# Mutating an antibody Fv against a YafQ family toxin

The target is a type II toxin-antitoxin system YafQ family toxin from Pseudomonas aeruginosa.

Target sequence: MNREAVLHEQFKRELHNEKQAGRDLTKLKQAMQILSQGGVLPFEYCDGPLVSGQGSHTCVVGIGLHLIYKVDVEMGWVVFARLGSSSIFE

Starting design: VH: EVQLQQSGPELVKPGASVKMSCKASGYTLTSRAIHWVKQKPGQGLEWIGFINMRQDYIKYNEKFKGKATLTSDKSSSTAYMELSSLTSKDSAVYYCARREYGRVGLAYWGQGTTLTVSS VL: DVLMTQTPLSLPVSLGDQASISCRSSQSLRSLFYNERLEWYLQKPGQSPKLLIYKVSNRDSGVPDRFSGSGSGTDFTLKISRVEAEDLGVYYCFQSLSTPYTFGGGTKLEIK

Folding the sequences together gives this model.
Amino acid sequence: MNREAVLHEQFKRELHNEKQAGRDLTKLKQAMQILSQGGVLPFEYCDGPLVSGQGSHTCVVGIGLHLIYKVDVEMGWVVFARLGSSSIFE
Amino acid sequence: EVQLQQSGPELVKPGASVKMSCKASGYTLTSRAIHWVKQKPGQGLEWIGFINMRQDYIKYNEKFKGKATLTSDKSSSTAYMELSSLTSKDSAVYYCARREYGRVGLAYWGQGTTLTVSS
Amino acid sequence: DVLMTQTPLSLPVSLGDQASISCRSSQSLRSLFYNERLEWYLQKPGQSPKLLIYKVSNRDSGVPDRFSGSGSGTDFTLKISRVEAEDLGVYYCFQSLSTPYTFGGGTKLEIK
């Protein structure tokens, strides 16, 4: 693995909620694995920058399901910050 | 314990290049990045950039692109900075520094390398 | 670039005085991902900088409790409750949220 996964507390809560709702998390799991291995997400994830100059990204990991993450190249981390509907951008 | 040992002082002529080193030793820490910082005599600190020694990923302060080149040798745990086309404005003490896991601050600093560029 | 503005530039004190140093950033240091990456360093004459405070208010190991950091967003403060001779030198704030990482201009704490 090329990066250490760091899970923000809010992401953990949101992940728990999605699991309790019975959400299919297959694409999320694959995305997290790719990112933890230092990879680039395939085109279908619609991955793009969230905030310029800070290494943060948003991508689509299911129908109406979004992931916000950051690559910290200095520390060798990938930080998973948010998971949920488009409301996480508000 | 972590120590950063920097190469000795340099006295060089304008127009030359210099390559200085920063060797890490001691207990393994979580950050692989070595940061470089410039301090002109009697002046403040200026961040030059970092190199992640495991991935050879490099980030420069734009002010130092073309002036500084960061490299590393993983086998010797040594980071290097080369400064090119030297002028008197490059005369400074140059520090290397490293973060400590969990605290995220630059907890480990080398002793500094004094560069004097004289005509 | 995030500009870090320190005040004052020079702070003459008597031993035992309280000292207060301000650092202001041109952009908020709040982050979705981390605590604010705002640090304080002390550089004594002839020495390398030393980490005092990380994440705004956390003292590094071995730093006396007379040092305290506070603030959020764009406004940050370092306080020394009772200045001792070993505290003299130049203090720098530093942000490491957004590249290029930037130091404040420094505050020289010196005997009046």

All structures here are computed, and every verdict on binding comes from a prediction of the interface, not a measurement.

## Round 1: heavy 55 and light 32

With each chain numbered sequentially, the mutations are heavy glutamine 55 to serine and light leucine 32 to isoleucine. Predicted binding is stronger than for the starting design, so this variant becomes the reference.

In CDR-H2, heavy Gln55 hydrogen-bonds to the backbone of target Asn2, whereas serine only grazes target Met1. In CDR-L1, light 32 trades a backbone hydrogen bond to target His8 for faint contacts with target His8, Leu50, Ile68 and Ala81. Isoleucine may suit that mostly nonpolar patch, but neither mutation can be credited alone.

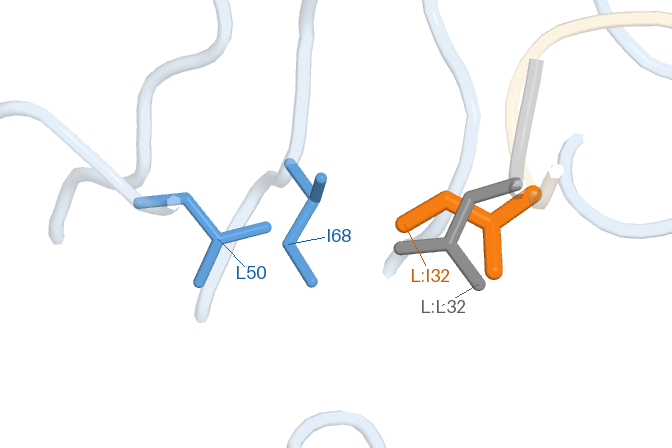
Light leucine 32 to isoleucine beside target Leu50 and Ile68, with the old side chain gray, the new one orange and target residues blue. These views use one predicted model apiece and draw its polar contacts as dashes; the text follows the consensus of the predictions, so the two can differ.

## Round 2: light 98

Mutating light serine 98 to aspartate is predicted to be advantageous, and it is carried forward.

The serine, in CDR-L3, has no persistent target contact, while aspartate brushes target Gln54. A carboxylate could interact favorably with that amide, though so faint a contact makes this a tentative explanation.

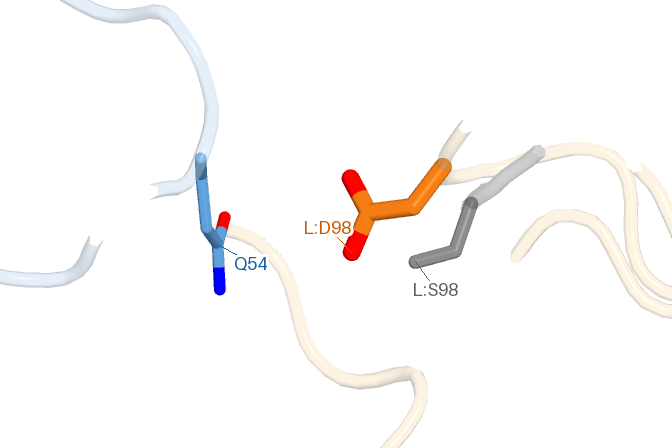
Light serine 98 to aspartate, with target Gln54.

## Round 3: heavy 35 and 99

Heavy histidine 35 to isoleucine comes with heavy arginine 99 to leucine. Predicted affinity falls sharply, and the reference stands.

Both original residues hold target Glu74, heavy His35 by a hydrogen bond and heavy Arg99 by a salt bridge. The variant cannot be placed reliably on the target, plausibly because two hydrocarbon side chains offer that carboxylate no polar partner.

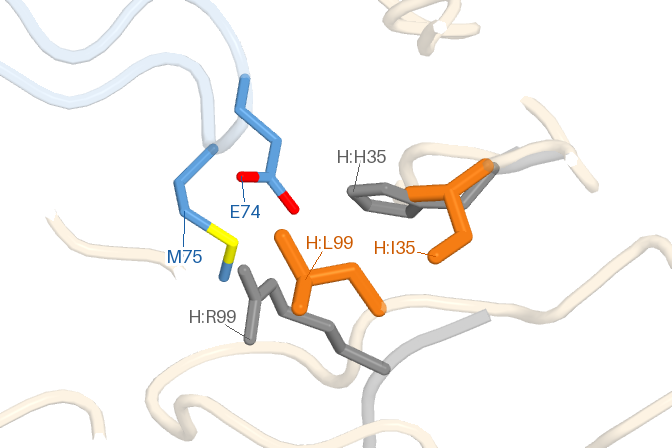
Heavy arginine 99 to leucine and histidine 35 to isoleucine, overlaid on the reference pose with target Glu74 and Met75.

## Round 4: heavy 55 and light 97

With heavy serine 55 to isoleucine and light leucine 97 to histidine, predicted binding is weaker. Neither is kept.

Heavy Ile55 rests against target Met1 and Val73, where serine only grazes Met1. Light His97 loses the leucine's marginal contact with target Lys70. The added nonpolar contact looks helpful, so the contacts do not readily explain the decline.

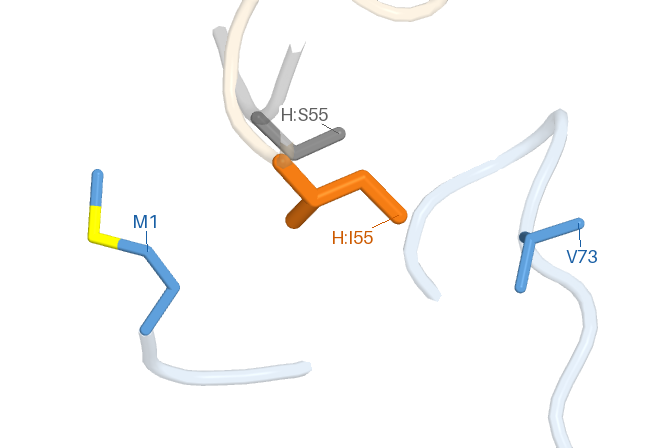
Heavy serine 55 to isoleucine, with target Met1 and Val73.

## Round 5: heavy 33 and light 98

Combining heavy alanine 33 to valine with light aspartate 98 to phenylalanine is predicted to be very damaging, leaving the reference unchanged.

Heavy Val33 still sits against target Glu74, and light Phe98 presses more closely on target Gln54, but heavy Phe50 loses its packing with target Val73. Extra bulk at either site may disturb the fit.

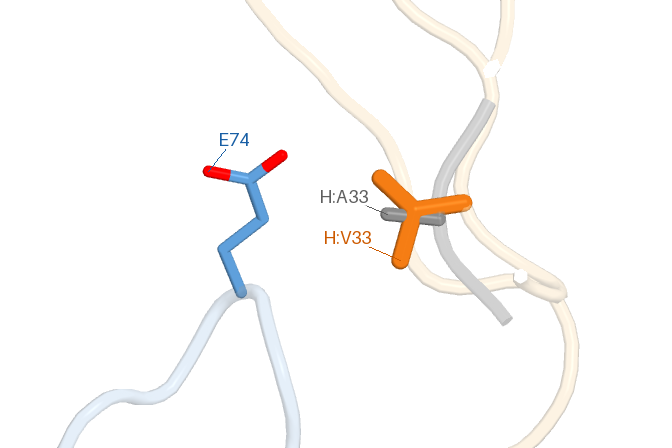
Heavy alanine 33 to valine, with target Glu74.

## Round 6: heavy 50 and light 33

This round pairs heavy phenylalanine 50 to lysine with light phenylalanine 33 to methionine. Predicted affinity is much lower, and both are dropped.

In the reference, heavy Phe50 covers target Val73 and Glu74, while light Phe33 lies across the target's strands at Ser56, Ile68, Tyr69, Lys70, Val79 and Ala81. No dependable binding geometry emerges for the variant. Flexible chains probably replace these flat rings poorly, although the two losses cannot be separated.

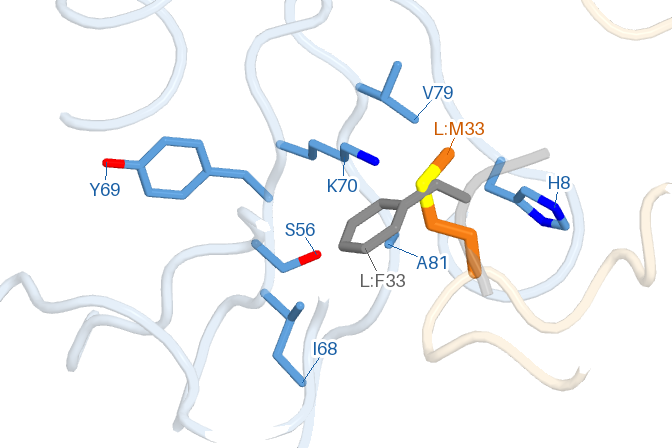
Light phenylalanine 33 to methionine, with target His8, Ser56, Ile68, Tyr69, Lys70, Val79 and Ala81.

## Round 7: light 32 and 98

After light isoleucine 32 to phenylalanine and light aspartate 98 to tyrosine, predicted binding is far weaker. The reference stays.

Light Ile32 makes a backbone hydrogen bond to target His8 in the current reference, whereas phenylalanine leans on target Leu50. Light Tyr98 packs against target Gln54. Both variants with a ring at light 98 fare badly, suggesting aspartate suits this polar spot better, but each carries a second mutation.

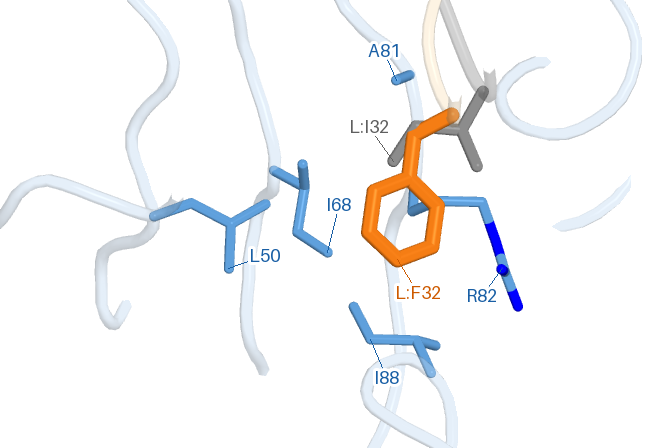
Light isoleucine 32 to phenylalanine, with target Leu50, Ile68, Ala81, Arg82 and Ile88.

## Round 8: heavy 103 and 106

In CDR-H3, the mutations are heavy arginine 103 to aspartate and heavy leucine 106 to phenylalanine. Predicted affinity rises, and both join the reference.

Heavy Asp103 settles against target Trp77, where arginine has no lasting contact. Heavy 106 has no stable target contact either way, and heavy Ala33 stops packing against target Glu74. The shorter side chain may fit better beside the tryptophan, but an indirect contribution from heavy Phe106 is also possible.

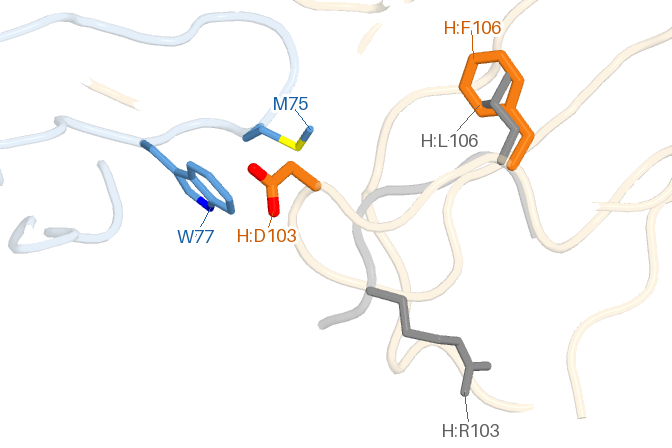
Heavy arginine 103 to aspartate and leucine 106 to phenylalanine, with the old binder overlaid on the new pose near target Met75 and Trp77.

## Round 9: heavy 31 and light 33

Heavy serine 31 to valine plus light phenylalanine 33 to arginine is predicted to be severely damaging and is discarded.

Heavy Ser31 only skims target Glu74 and Met75, whereas light Phe33 makes broad contact with the strands. The variant has no trustworthy pose. Putting a charge on that largely nonpolar surface, beside target Lys70, seems the likelier cause.

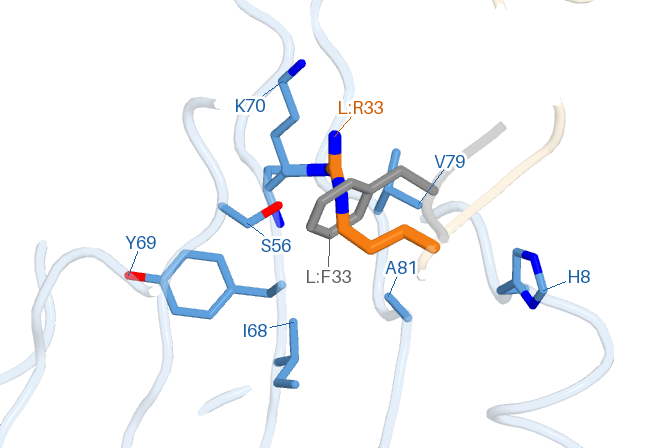
Light phenylalanine 33 to arginine, with target His8, Ser56, Ile68, Tyr69, Lys70, Val79 and Ala81.

## Round 10: heavy 106 and light 97

With heavy phenylalanine 106 to methionine and light leucine 97 to tyrosine, predicted affinity falls, so the reference holds.

Neither original residue steadily contacts the target here. Heavy Met106 does not either, and light Tyr97 just reaches target Lys70. These contacts leave the loss unexplained.

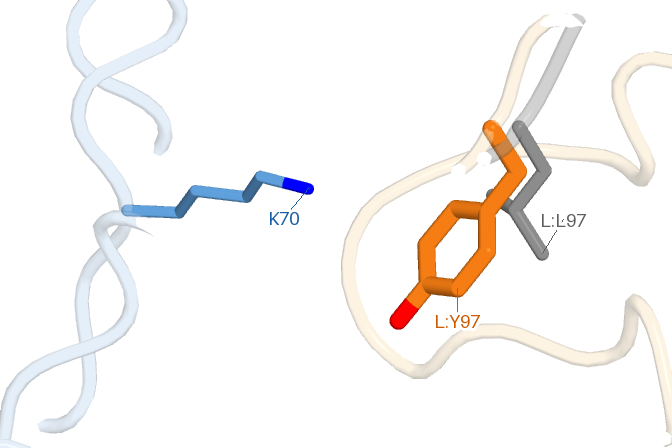
Light leucine 97 to tyrosine, with target Lys70.

## Round 11: heavy 99 and light 33

The mutations are heavy arginine 99 to histidine and light phenylalanine 33 to threonine. Predicted binding is much weaker, and neither is retained.

Heavy His99 lies against target Met75 and Trp77, without the arginine's salt bridge to target Glu74. Light Thr33 hydrogen-bonds to target Ser56 but packs against only Lys70 and Val79 of the ring's former patch.

The pose also shifts. Heavy His35 lets go of target Glu74, heavy Tyr57 picks it up, and heavy Phe50 exchanges target Val73 for Met75. The new contacts apparently cannot make up for weakening two anchors.

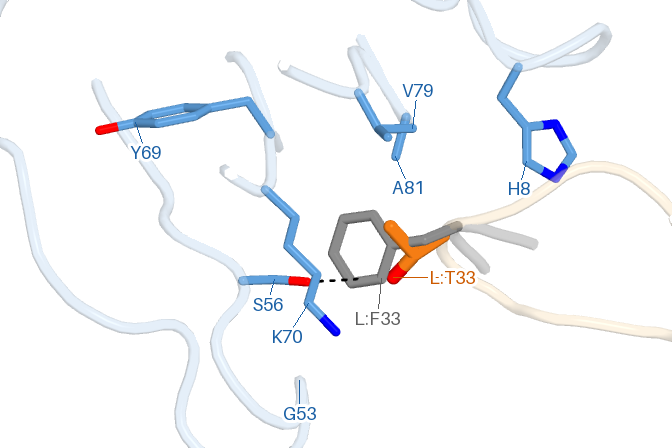
Light phenylalanine 33 to threonine, with target His8, Gly53, Ser56, Tyr69, Lys70, Val79 and Ala81.

## Round 12: heavy 103 and light 33

Heavy aspartate 103 to glutamine and light phenylalanine 33 to tryptophan give far lower predicted affinity. The reference is unchanged.

Heavy Gln103 loses the packing against target Trp77 and merely brushes target Met75. Light Trp33 covers the same residues as phenylalanine, but touching the same residues need not mean fitting equally well. The larger ring, the lost heavy-chain contact or both could be responsible.

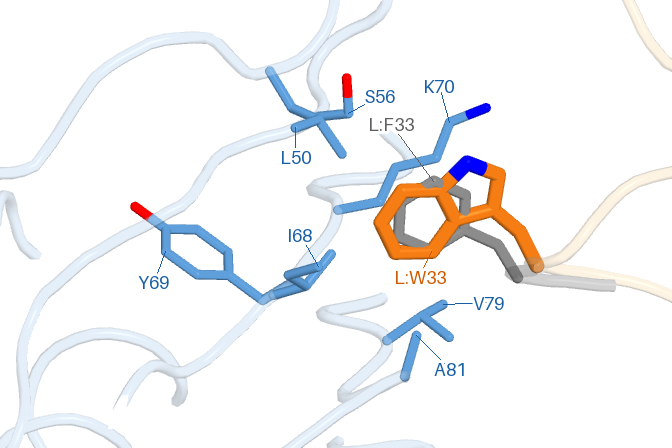
Light phenylalanine 33 to tryptophan, with target Leu50, Ser56, Ile68, Tyr69, Lys70, Val79 and Ala81.

## Round 13: heavy 52 and 55

Heavy asparagine 52 to glutamine with heavy serine 55 to threonine is predicted to be tolerated. With essentially no change, the reference stays.

Heavy Asn52 hydrogen-bonds to the backbone of target Val73 and Glu74, while glutamine keeps the Glu74 bond and adds packing there. Heavy Ser55 now rests on target Met1, as does threonine. These conservative swaps seem to preserve what matters locally.

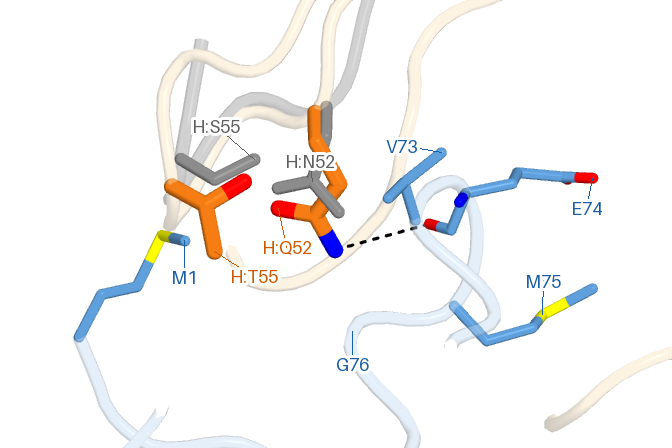
Heavy asparagine 52 to glutamine and serine 55 to threonine, with target Met1, Val73, Glu74, Met75 and Gly76.

## Round 14: heavy 55 and light 34

On mutating heavy serine 55 to glutamate and light tyrosine 34 to asparagine, predicted affinity falls steeply. Both are set aside.

Light Tyr34 lies against target Lys70, Asp72, Trp77 and Val79 and hydrogen-bonds to Asp72. The variant's placement is uncertain, but asparagine is probably too short to do both jobs. A charge at heavy 55, beside target Met1, may also cost something.

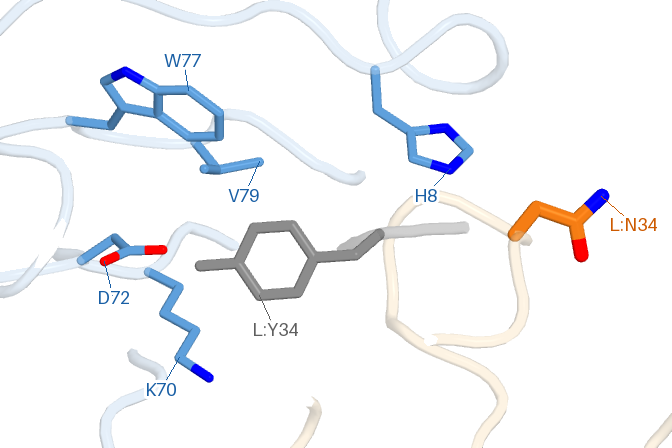
Light tyrosine 34 to asparagine, overlaid on the reference pose with target His8, Lys70, Asp72, Trp77 and Val79.

## Round 15: heavy 100 and 104

Heavy glutamate 100 to glycine comes with heavy valine 104 to glycine. Predicted binding is stronger, and both are carried forward.

Neither position has a sustained target contact before or after, so direct contacts do not explain the gain. Glycine might let CDR-H3 adopt a more comfortable backbone shape.

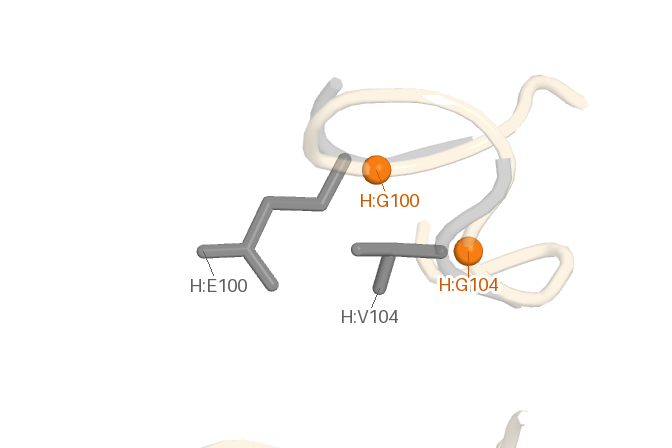
Heavy glutamate 100 to glycine and valine 104 to glycine, with no target residue near enough to draw.

## What this target wants from a binder

The best design is the round 15 variant, with far stronger predicted binding than the start. It carries heavy Ser55, Gly100, Asp103, Gly104 and Phe106, plus light Ile32 and Asp98.

Final design: VH: EVQLQQSGPELVKPGASVKMSCKASGYTLTSRAIHWVKQKPGQGLEWIGFINMRSDYIKYNEKFKGKATLTSDKSSSTAYMELSSLTSKDSAVYYCARRGYGDGGFAYWGQGTTLTVSS VL: DVLMTQTPLSLPVSLGDQASISCRSSQSLRSIFYNERLEWYLQKPGQSPKLLIYKVSNRDSGVPDRFSGSGSGTDFTLKISRVEAEDLGVYYCFQSLDTPYTFGGGTKLEIK

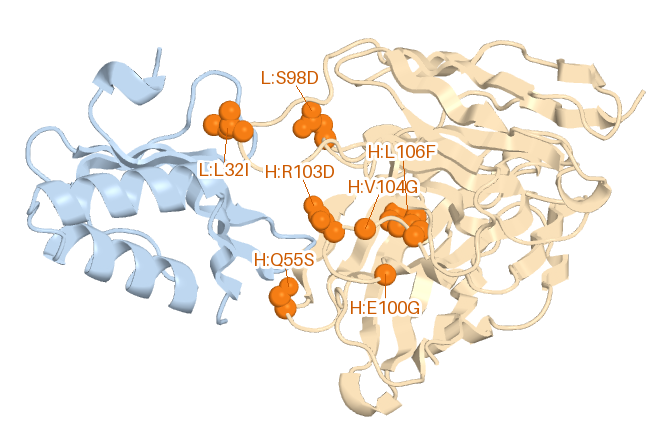
The whole final complex, with the target pale blue, the binder pale orange and side chains that differ from the start as orange spheres.

The confidently modelled final interface has two main parts. At the target's Val73 to Met75 loop, the predictions favor polar partners around Glu74: a salt bridge from heavy Arg99 and hydrogen bonds from heavy His35 and light Tyr101. An amide at heavy 52 binds the loop's backbone, and the rings of heavy Phe50 and Tyr57 cover target Val73.

On the target's strands, they favor phenylalanine at light 33 for broad packing and tyrosine at light 34 for packing plus a hydrogen bond to target Asp72, which also pairs with light Arg37.

Around these, heavy Asp103 meets target Met75 and Trp77, heavy Arg54 engages target Met1 and Asn2, and the backbone of light Ile32 bonds to target His8. The favored designs also have a small polar residue at heavy 55, glycines at heavy 100 and 104, and aspartate at light 98, the only mutation tested alone.

The predictions argue against stripping target Glu74 of its polar partners, replacing light Phe33 or Tyr34, and putting rings at light 32 or 98, although each warning rests on paired mutations. Added contact alone is a poor guide to predicted affinity here.